The target is a lysozyme inhibitor LprI family protein from Flavobacterium.

Target sequence: MSAQTQAEMNKSAYEDFKKADAELNRYYKKIIDVLDVNEKQLMVKAQKDWLKFRDSHCNFEIEQYKGGSISPLIFSTCLTERTNARIEDFKTILQDMNK

Starting nanobody, numbered sequentially along the chain: EVQLQASGGGFVQPGGSLRLSCAASGYTSGIVLVGWFRQAPGKEREFVSAILWEGGDATYYADSVKGRFTISRDNSKNTVYLQMNSLRAEDTATYYCAPIITNAEPRRGLRYRYWGQGTQVTVSS

Backbone model:
């Protein structure tokens, strides 16, 4: 294993978040595509609120690291964790709908 | 879950040195990043240093300690060390270590940390 610099770790964590975010959007589209009009409106609102939660929660998480170069790593890691949890929620929704 | 316990504090004169230890127990195989933090009376807890537990040699330092403190690890002993040199009065604080990132079940990902007991470092002439 080669050594990782701070810049490389921060970049890698951000790229991992981008991948998770793309996966989330893929699952979100699958759900939206099978909902009726009223259900779509409710899901759109839920997802907008959740995105705001993701950002505000992860800003809370990094407050204790302010003043250091590690904050971007922690922020990206937090975003990925929350995004993966939401993906699991969406997988459960899709499974329930196939019943 | 993983627990990290700081030790090795003491009283030292300005310019002196101390070596702190952070012993890991519990689900240590899932630790990714471990950090040192400190809190002086009347101040907020602040980041000091961090080290990648596995997969590389990345280390991180707050600007206030860079060049004076060195973080290291010995995974055969499940321990992270903080070598503190050229100590100053403003380094006086309770020092804590904590897992910053883990990937072990059930504590996968970023976790709110238990700060536990720290170890007191007092730098006084």
């Amino acid at each position: 294993m080669s050594a990782q610099t701070q810049a490389e770790m921060n970049k890698s964590a951000y790229e991992d978040f981008k991948k998770a975010d793309a996966e989330l959007n893929r699952y979100y589209k699958k759900i939206i595509d099978v909902l009726d009009v009223n259900e779509k409106q409710l899901m759109v609102k839920a997802q907008k609120d959740w995105l705001k939660f993701r950002d505000s929660h992860c800003n809370f998480e990094i407050e204790q690291y302010k003043g250091g170069s590690i904050s971007p790593l922690i922020f990206s890691t937090c975003l990925t964790e929350r995004t993966n949890a939401r993906i699991e929620d969406f997988k459960t929704i899709l499974q329930d709908m196939n019943k | 879950e993983v627990q990290l316990q700081a030790s090795g504090g003491g009283f030292v004169q300005p310019g002196g040195s101390l070596r702190l230890s952070c012993a890991a127990s519990g689900y240590t195989s899932g630790i990714v990043l471990v950090g040192w933090f400190r809190q002086a009376p009347g101040k907020e807890r602040e980041f000091v240093s961090a080290i990648l537990w596995e997969g590389g040699d990345a280390t991180y330092y707050a600007d206030s300690v860079k060049g004076r403190f060195t973080i290291s690890r010995d995974n055969s002993k499940n321990t992270v060390y903080l070598q503190m040199n050229s100590l100053r009065a403003e380094d006086t604080a309770t020092y804590y270590c904590a897992p910053i990132i883990t990937n072990a079940e059930p504590r996968r990902g970023l976790r709110y940390r238990y700060w536990g007991q720290g170890t007191q470092v007092t730098v006084s002439s």

All structures and binding outcomes here are computed predictions, untested by experiment.

In the first round, what happened to predicted binding with A58S+R108M+R111T+Y112G was that it went down. The nanobody's Ala58, in CDR2, had rested against the target's Met9. In CDR3, Arg111 had grazed the target's Glu81, while Arg108 and Tyr112 had no stable partners. The variant could not be placed reliably on the target. Losing positive charge near a glutamate may have hurt, but no single replacement could be blamed.

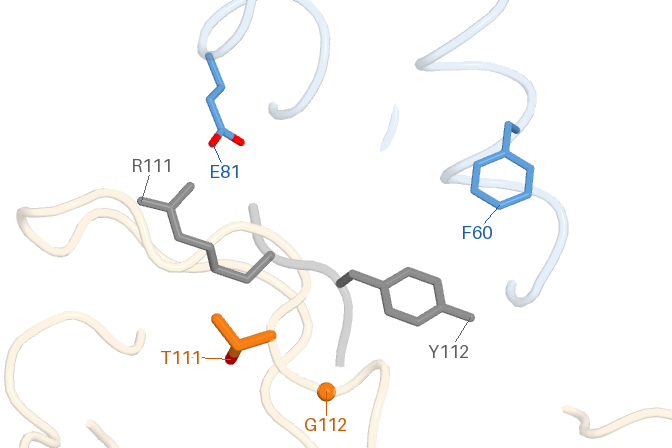
R111T+Y112G laid onto the earlier design's pose near Phe60 and Glu81, with old side chains gray, new ones orange and target residues blue. The close-ups each come from a single predicted structure, whose polar contacts are dashed; the discussion ignores those that don't recur across predictions.

L52F, in CDR2, appeared in the model to improve binding to the target. Leucine had lain against the target's Met9, and phenylalanine kept that contact while also reaching Leu73. The broader aromatic ring probably covered these hydrophobic helix residues more fully. This variant became the reference.

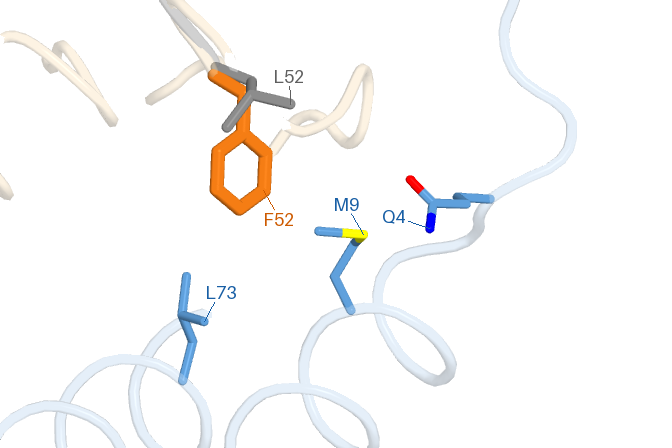
L52F with the target's Gln4, Met9 and Leu73.

For the A58I+R111D variant, the interface was predicted to bind far worse. In the reference, Ala58 nestled against the target's Gln6 and Met9, and Arg111 leaned on the target's Phe60 and hydrogen-bonded to its backbone. No dependable binding arrangement emerged. Isoleucine may have crowded a site suited to alanine, and aspartate could not reproduce arginine's reach or hydrogen-bond donation.

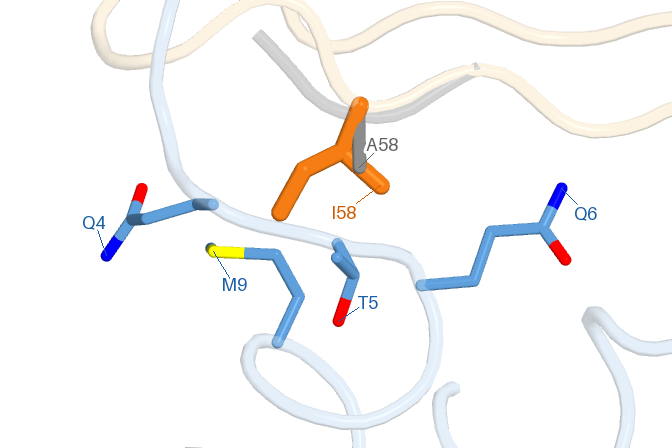
A58I laid onto the earlier design's pose, near the target's Gln4, Thr5, Gln6 and Met9.

With L33F+I100E, predicted binding fell sharply. Leu33 in CDR1 had skimmed the target's Ile70, Leu73 and Ile74, and Ile100 in CDR3 had sat against its Tyr65. The variant's position was uncertain. Putting a charge beside this hydrophobic patch was plausibly costly, though the larger ring at 33 might also have failed to fit.

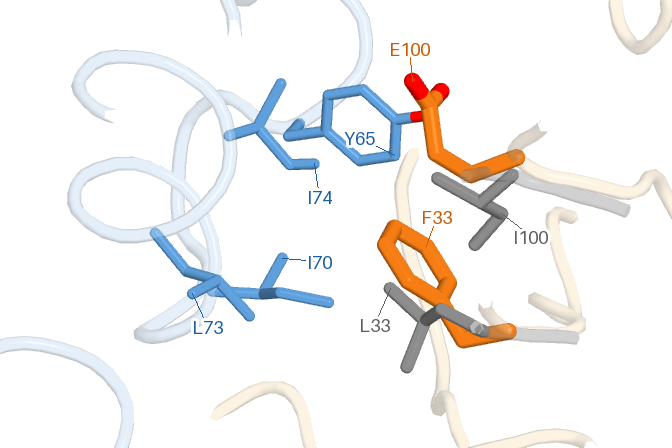
L33F+I100E with the target's Tyr65, Ile70, Leu73 and Ile74.

Next came D57N+I101F, and modelled binding dropped steeply. Asp57 in CDR2 had only brushed the target's Met1 and Gln4, whereas Ile101 in CDR3 had fitted against its Leu73, Ile74 and Thr77. The model found no convincing complex. A rigid ring in that close-fitting site seemed the likelier problem, although neither replacement was tried alone.

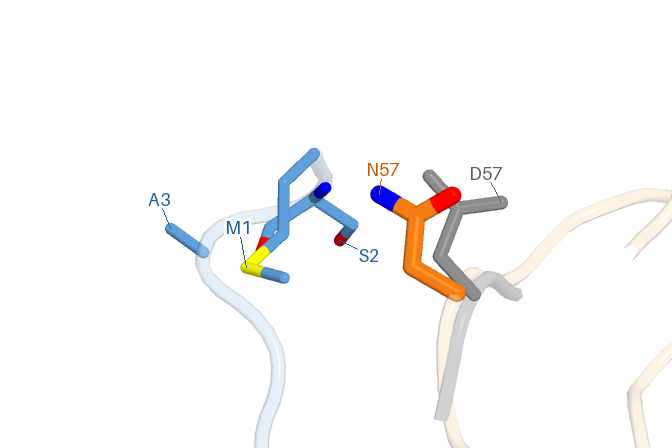
D57N laid onto the earlier design's pose, near the target's Met1, Ser2 and Ala3.

G30S+F52L+A104P appeared to impair predicted binding, and the variant's placement was unreliable. Neither Gly30 in CDR1 nor Ala104 in CDR3 had held a lasting contact, but Phe52 had spanned the target's Met9 and Leu73. Returning to leucine undid the earlier gain, which could account for the decline, though proline might also have constrained CDR3.

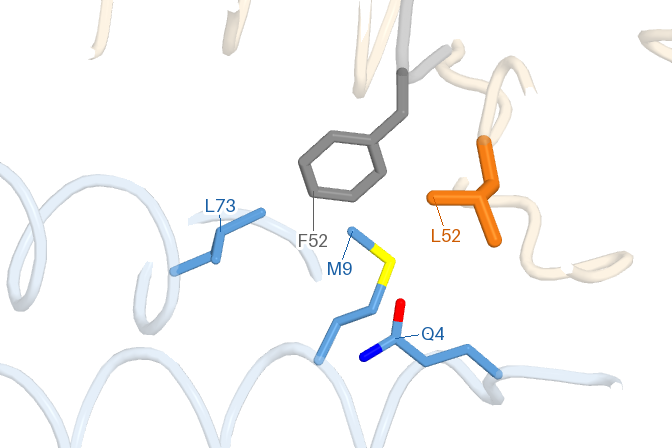
F52L with the target's Gln4, Met9 and Leu73.

For A58N+I101V+L110V, the interface was expected to bind much worse. Ala58 had met the target's Gln6 and Met9, Ile101 its Leu73, Ile74 and Thr77, and Leu110 in CDR3 its Cys78 and Glu81. No trustworthy pose remained. Valine is hydrophobic but shorter than either residue it replaced, so it may have left gaps, while asparagine added polar bulk beside a methionine.

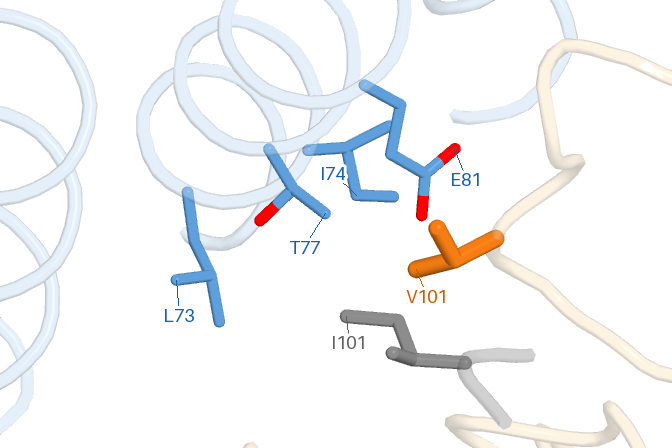
I101V with the target's Leu73, Ile74, Thr77 and Glu81.

The following round tested A50D+F52L+I100F+R111Q: predicted binding went down a long way. Ala50 in CDR2 had lightly touched the target's Ile70, and the other positions had engaged its Met9 and Leu73 (Phe52), Tyr65 (Ile100) and Phe60 (Arg111). The variant could not be positioned with confidence. Possible causes included a charge beside Ile70, the lost ring at 52, extra bulk at 100 and the shorter side chain at 111.

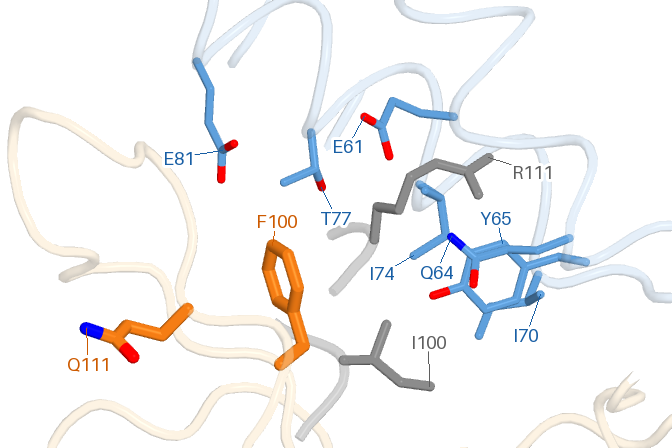
I100F+R111Q laid onto the earlier design's pose, near the target's Glu61, Gln64, Tyr65, Ile70, Ile74, Thr77 and Glu81.

What R113P did to computed binding was to lower it. Arg113 in CDR3 had hydrogen-bonded to the target's Gln64 and Tyr65 in the starting design, but had no steady partner in the reference, and neither did proline. The nanobody's Arg111, however, stopped resting on the target's Phe60. Proline restricts the backbone and may have shifted this stretch of the loop.

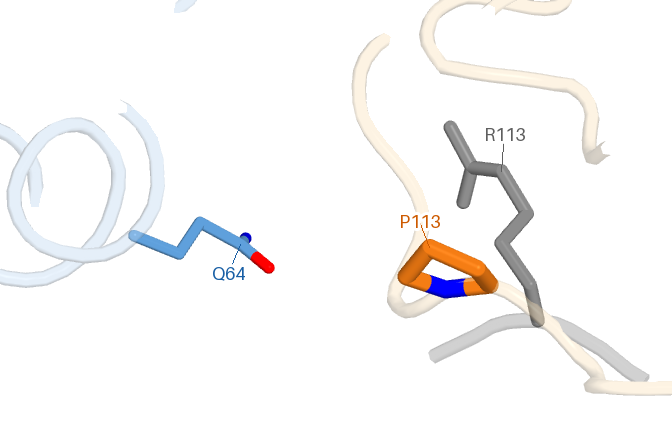
R113P with the target's Gln64.

I31L+V32Y appeared to strengthen predicted binding. Neither CDR1 position held a persistent target contact before or after, so the contacts did not explain the gain. An effect on loop shape was possible. Both replacements joined L52F in the reference.

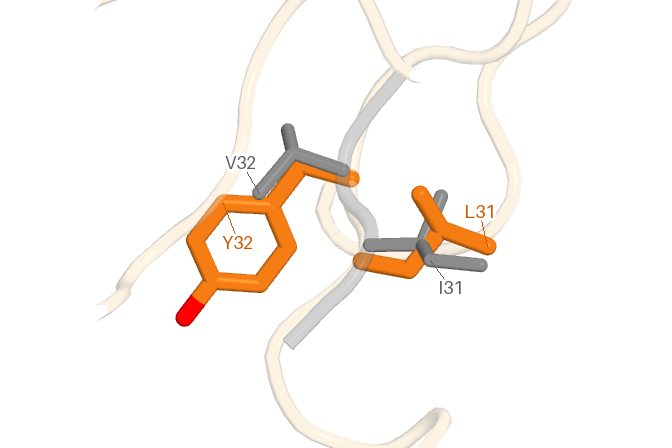
I31L+V32Y, with no target residue close enough to be drawn.

For the T28I variant, the modelled interface bound about the same. This CDR1 position had no regular contact as threonine or isoleucine, so the added hydrophobicity presumably had nothing to act on. The reference kept threonine.

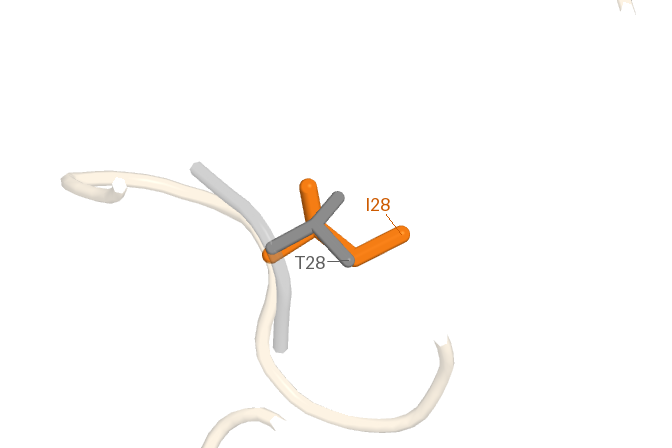
T28I, with no target residue close enough to be drawn.

With F52G+A58H, expected binding fell heavily, leaving no reliable pose. Phe52 had covered the target's Met9 and Leu73, and Ala58 had tucked against its Thr5, Gln6 and Met9. Glycine removed the ring entirely, while histidine put one where only a methyl group had been. A gap at the first site, crowding at the second, or both could explain the loss.

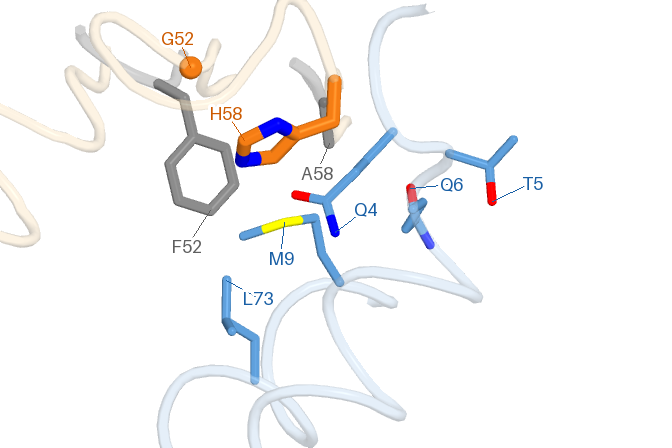
F52G+A58H with the target's Gln4, Thr5, Gln6, Met9 and Leu73.

When A50I+L110E was tried, predicted binding went far down. Ala50 had been at the edge of the target's Ile70, and Leu110 had lain along its Thr77, Cys78 and Glu81. The model could not settle on a complex. Glutamate at 110 would exchange a hydrophobic contact for likely repulsion from Glu81, and isoleucine may have been too large at 50.

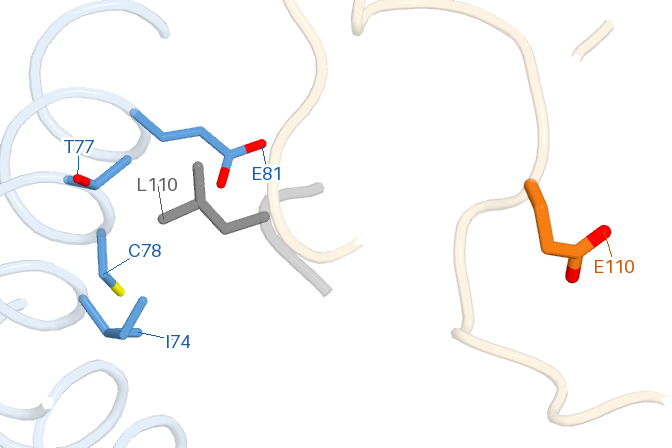
L110E laid onto the earlier design's pose, near the target's Ile74, Thr77, Cys78 and Glu81.

G30S+P106G+G109R appeared to improve modelled binding. Position 30 in CDR1 and position 106 in CDR3 stayed without stable contacts, and Arg109 only grazed the target's Glu81, as glycine had. The contacts changed elsewhere. The nanobody's Arg108 gained a salt bridge to the target's Asp16, and its Leu110 and Tyr112 came against the target's Glu61, while Ala58 lost the target's Gln6. Moving a flexible glycine and adding positive charge may have let CDR3 settle onto this acidic surface. All three replacements entered the reference, their separate contributions unknown.

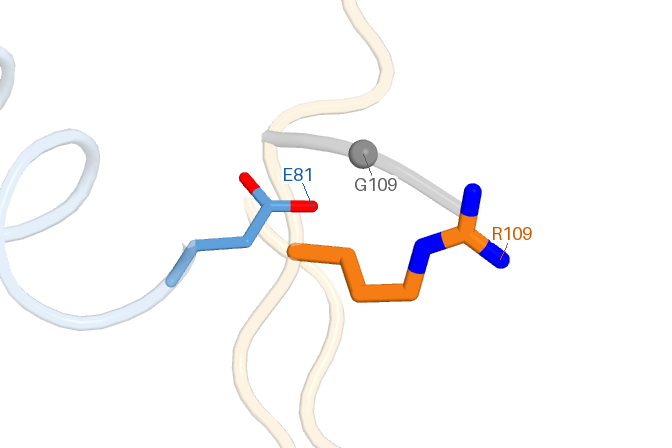
G109R with the target's Glu81.

For L33G+D57E+R107F+L110Y, the interface was computed to bind far worse and could not be modelled with confidence. Leu33 had skimmed the target's Ile70, Leu73 and Ile74, Asp57 had brushed its Thr5, and Arg107 in CDR3 had no fixed partner. Leu110 had been the most engaged, lying against the target's Glu61, Ile74, Thr77 and Cys78 with a backbone hydrogen bond to Glu81. Tyrosine may have overfilled that site, and glycine at 33 may have loosened CDR1.

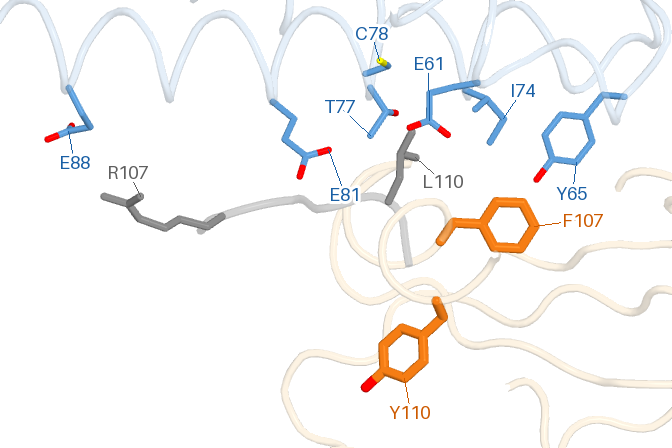
R107F+L110Y laid onto the earlier design's pose, near the target's Glu61, Tyr65, Ile74, Thr77, Cys78, Glu81 and Glu88.

In CDR2, F52I+G56R+D57S brought a large drop in predicted binding. Where Phe52 had covered the target's Met9 and Leu73, isoleucine merely brushed Met9. Arg56 made a faint contact with the target's Glu8 that glycine had lacked, and Ser57 lost aspartate's slight contact with the target's Thr5. The nanobody shifted, and its Tyr112 left the target's Glu61. The result again suggested that position 52 needed its ring, although the other replacements could have contributed.

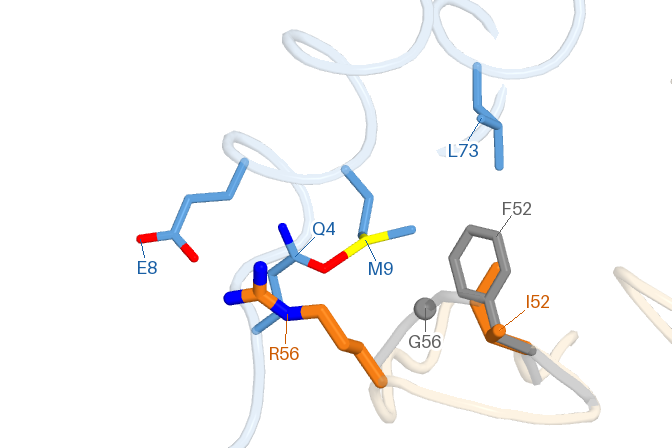
F52I+G56R with the target's Gln4, Glu8, Met9 and Leu73.

What happened to predicted binding with E54D+G56P+T102V+R113P was that it went up. Pro56 in CDR2 settled against the target's Met9, where glycine had made no lasting contact. Its nonpolar ring suited methionine and may also have stiffened the loop. Position 54 in CDR2 and positions 102 and 113 in CDR3 had no steady partners before or after. All four replacements passed into the reference, including R113P, which had been unfavorable alone in an earlier background.

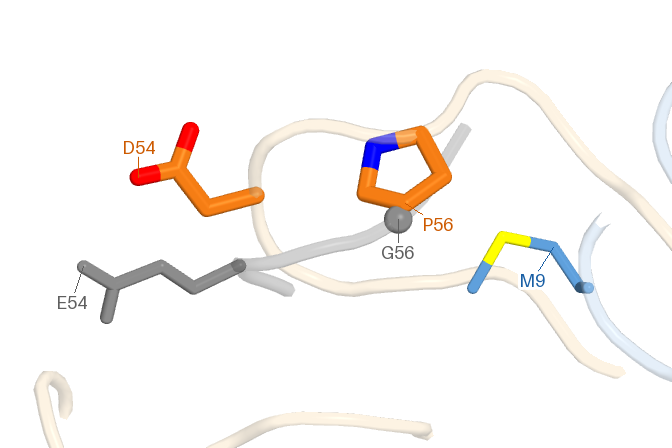
E54D+G56P with the target's Met9.

Y32V+P56G appeared to weaken computed binding. Tyr32 had by now come to graze the target's Met9, and Pro56 had rested on it, but neither valine nor glycine kept in contact. The nanobody's Ala58 moved against Met9, while its Arg108 lost the salt bridge to the target's Asp16. This supported a role for Tyr32, Pro56 or both, and the reference retained them.

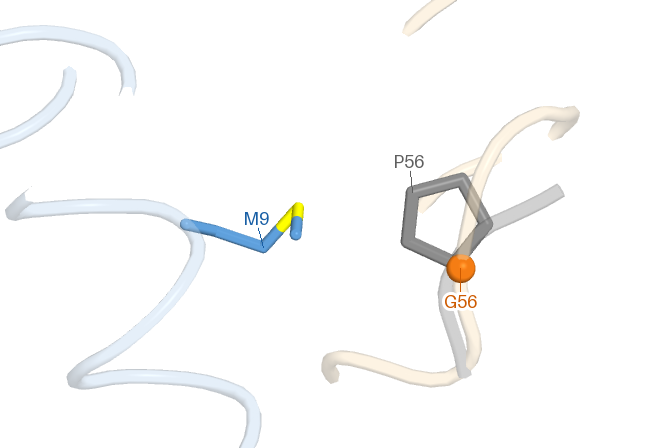
P56G with the target's Met9.

The best design was therefore the reference carrying G30S+I31L+V32Y+L52F+E54D+G56P+T102V+P106G+G109R+R113P. It was predicted to bind far better than the starting nanobody, with a confidently modelled interface.

Final sequence: EVQLQASGGGFVQPGGSLRLSCAASGYTSSLYLVGWFRQAPGKEREFVSAIFWDGPDATYYADSVKGRFTISRDNSKNTVYLQMNSLRAEDTATYYCAPIIVNAEGRRRLRYPYWGQGTQVTVSS

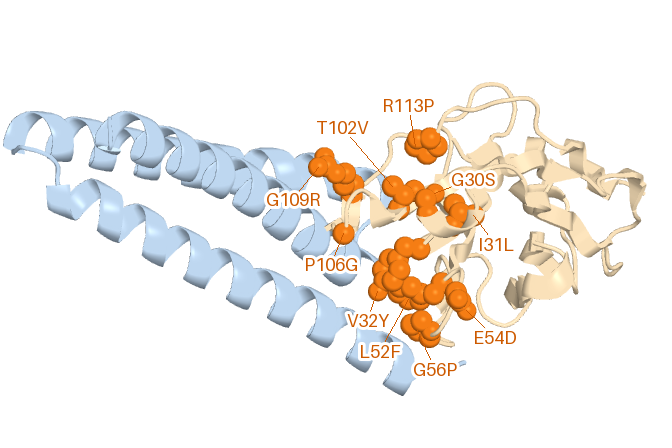
The whole final complex, with the target pale blue, the nanobody pale orange and side chains that differ from the start as orange spheres.

Against this target, the predictions favored close-fitting hydrophobic coverage of a largely helical surface. The nanobody's Phe52 bridged the target's Met9 and Leu73, and its ring was the only improvement isolated to one replacement. Pro56 added to the cover on Met9, small Ala58 sat against the target's Thr5, and the backbone of Thr59 hydrogen-bonded to the target's Gln6. Framework aromatics, never varied, also carried the interface: Phe37 and Phe47 met the target's Tyr65, Phe47 and Tyr60 met its Ile70, and Tyr60 further contacted its Gln6, Ser69 and Leu73 and hydrogen-bonded to Asn10.

In CDR3, the predictions favored medium-sized aliphatic side chains, with Ile101 on the target's Leu73, Ile74 and Thr77, and Leu110 on its Glu61, Ile74, Thr77 and Cys78, its backbone bonded to Glu81. Arginines suited the polar and acidic surroundings: Arg107 hydrogen-bonded to the target's Asn84, Arg108 paired with its Asp16, and Arg109 lay against its Glu81.

The predictions disfavored variants with a smaller residue at nanobody position 52, a larger one at 58, a different size at 101 or 110, or an acidic residue at 50, 100, 110 or 111. Most of that evidence came from combined replacements, so these cautions are inferences about each position.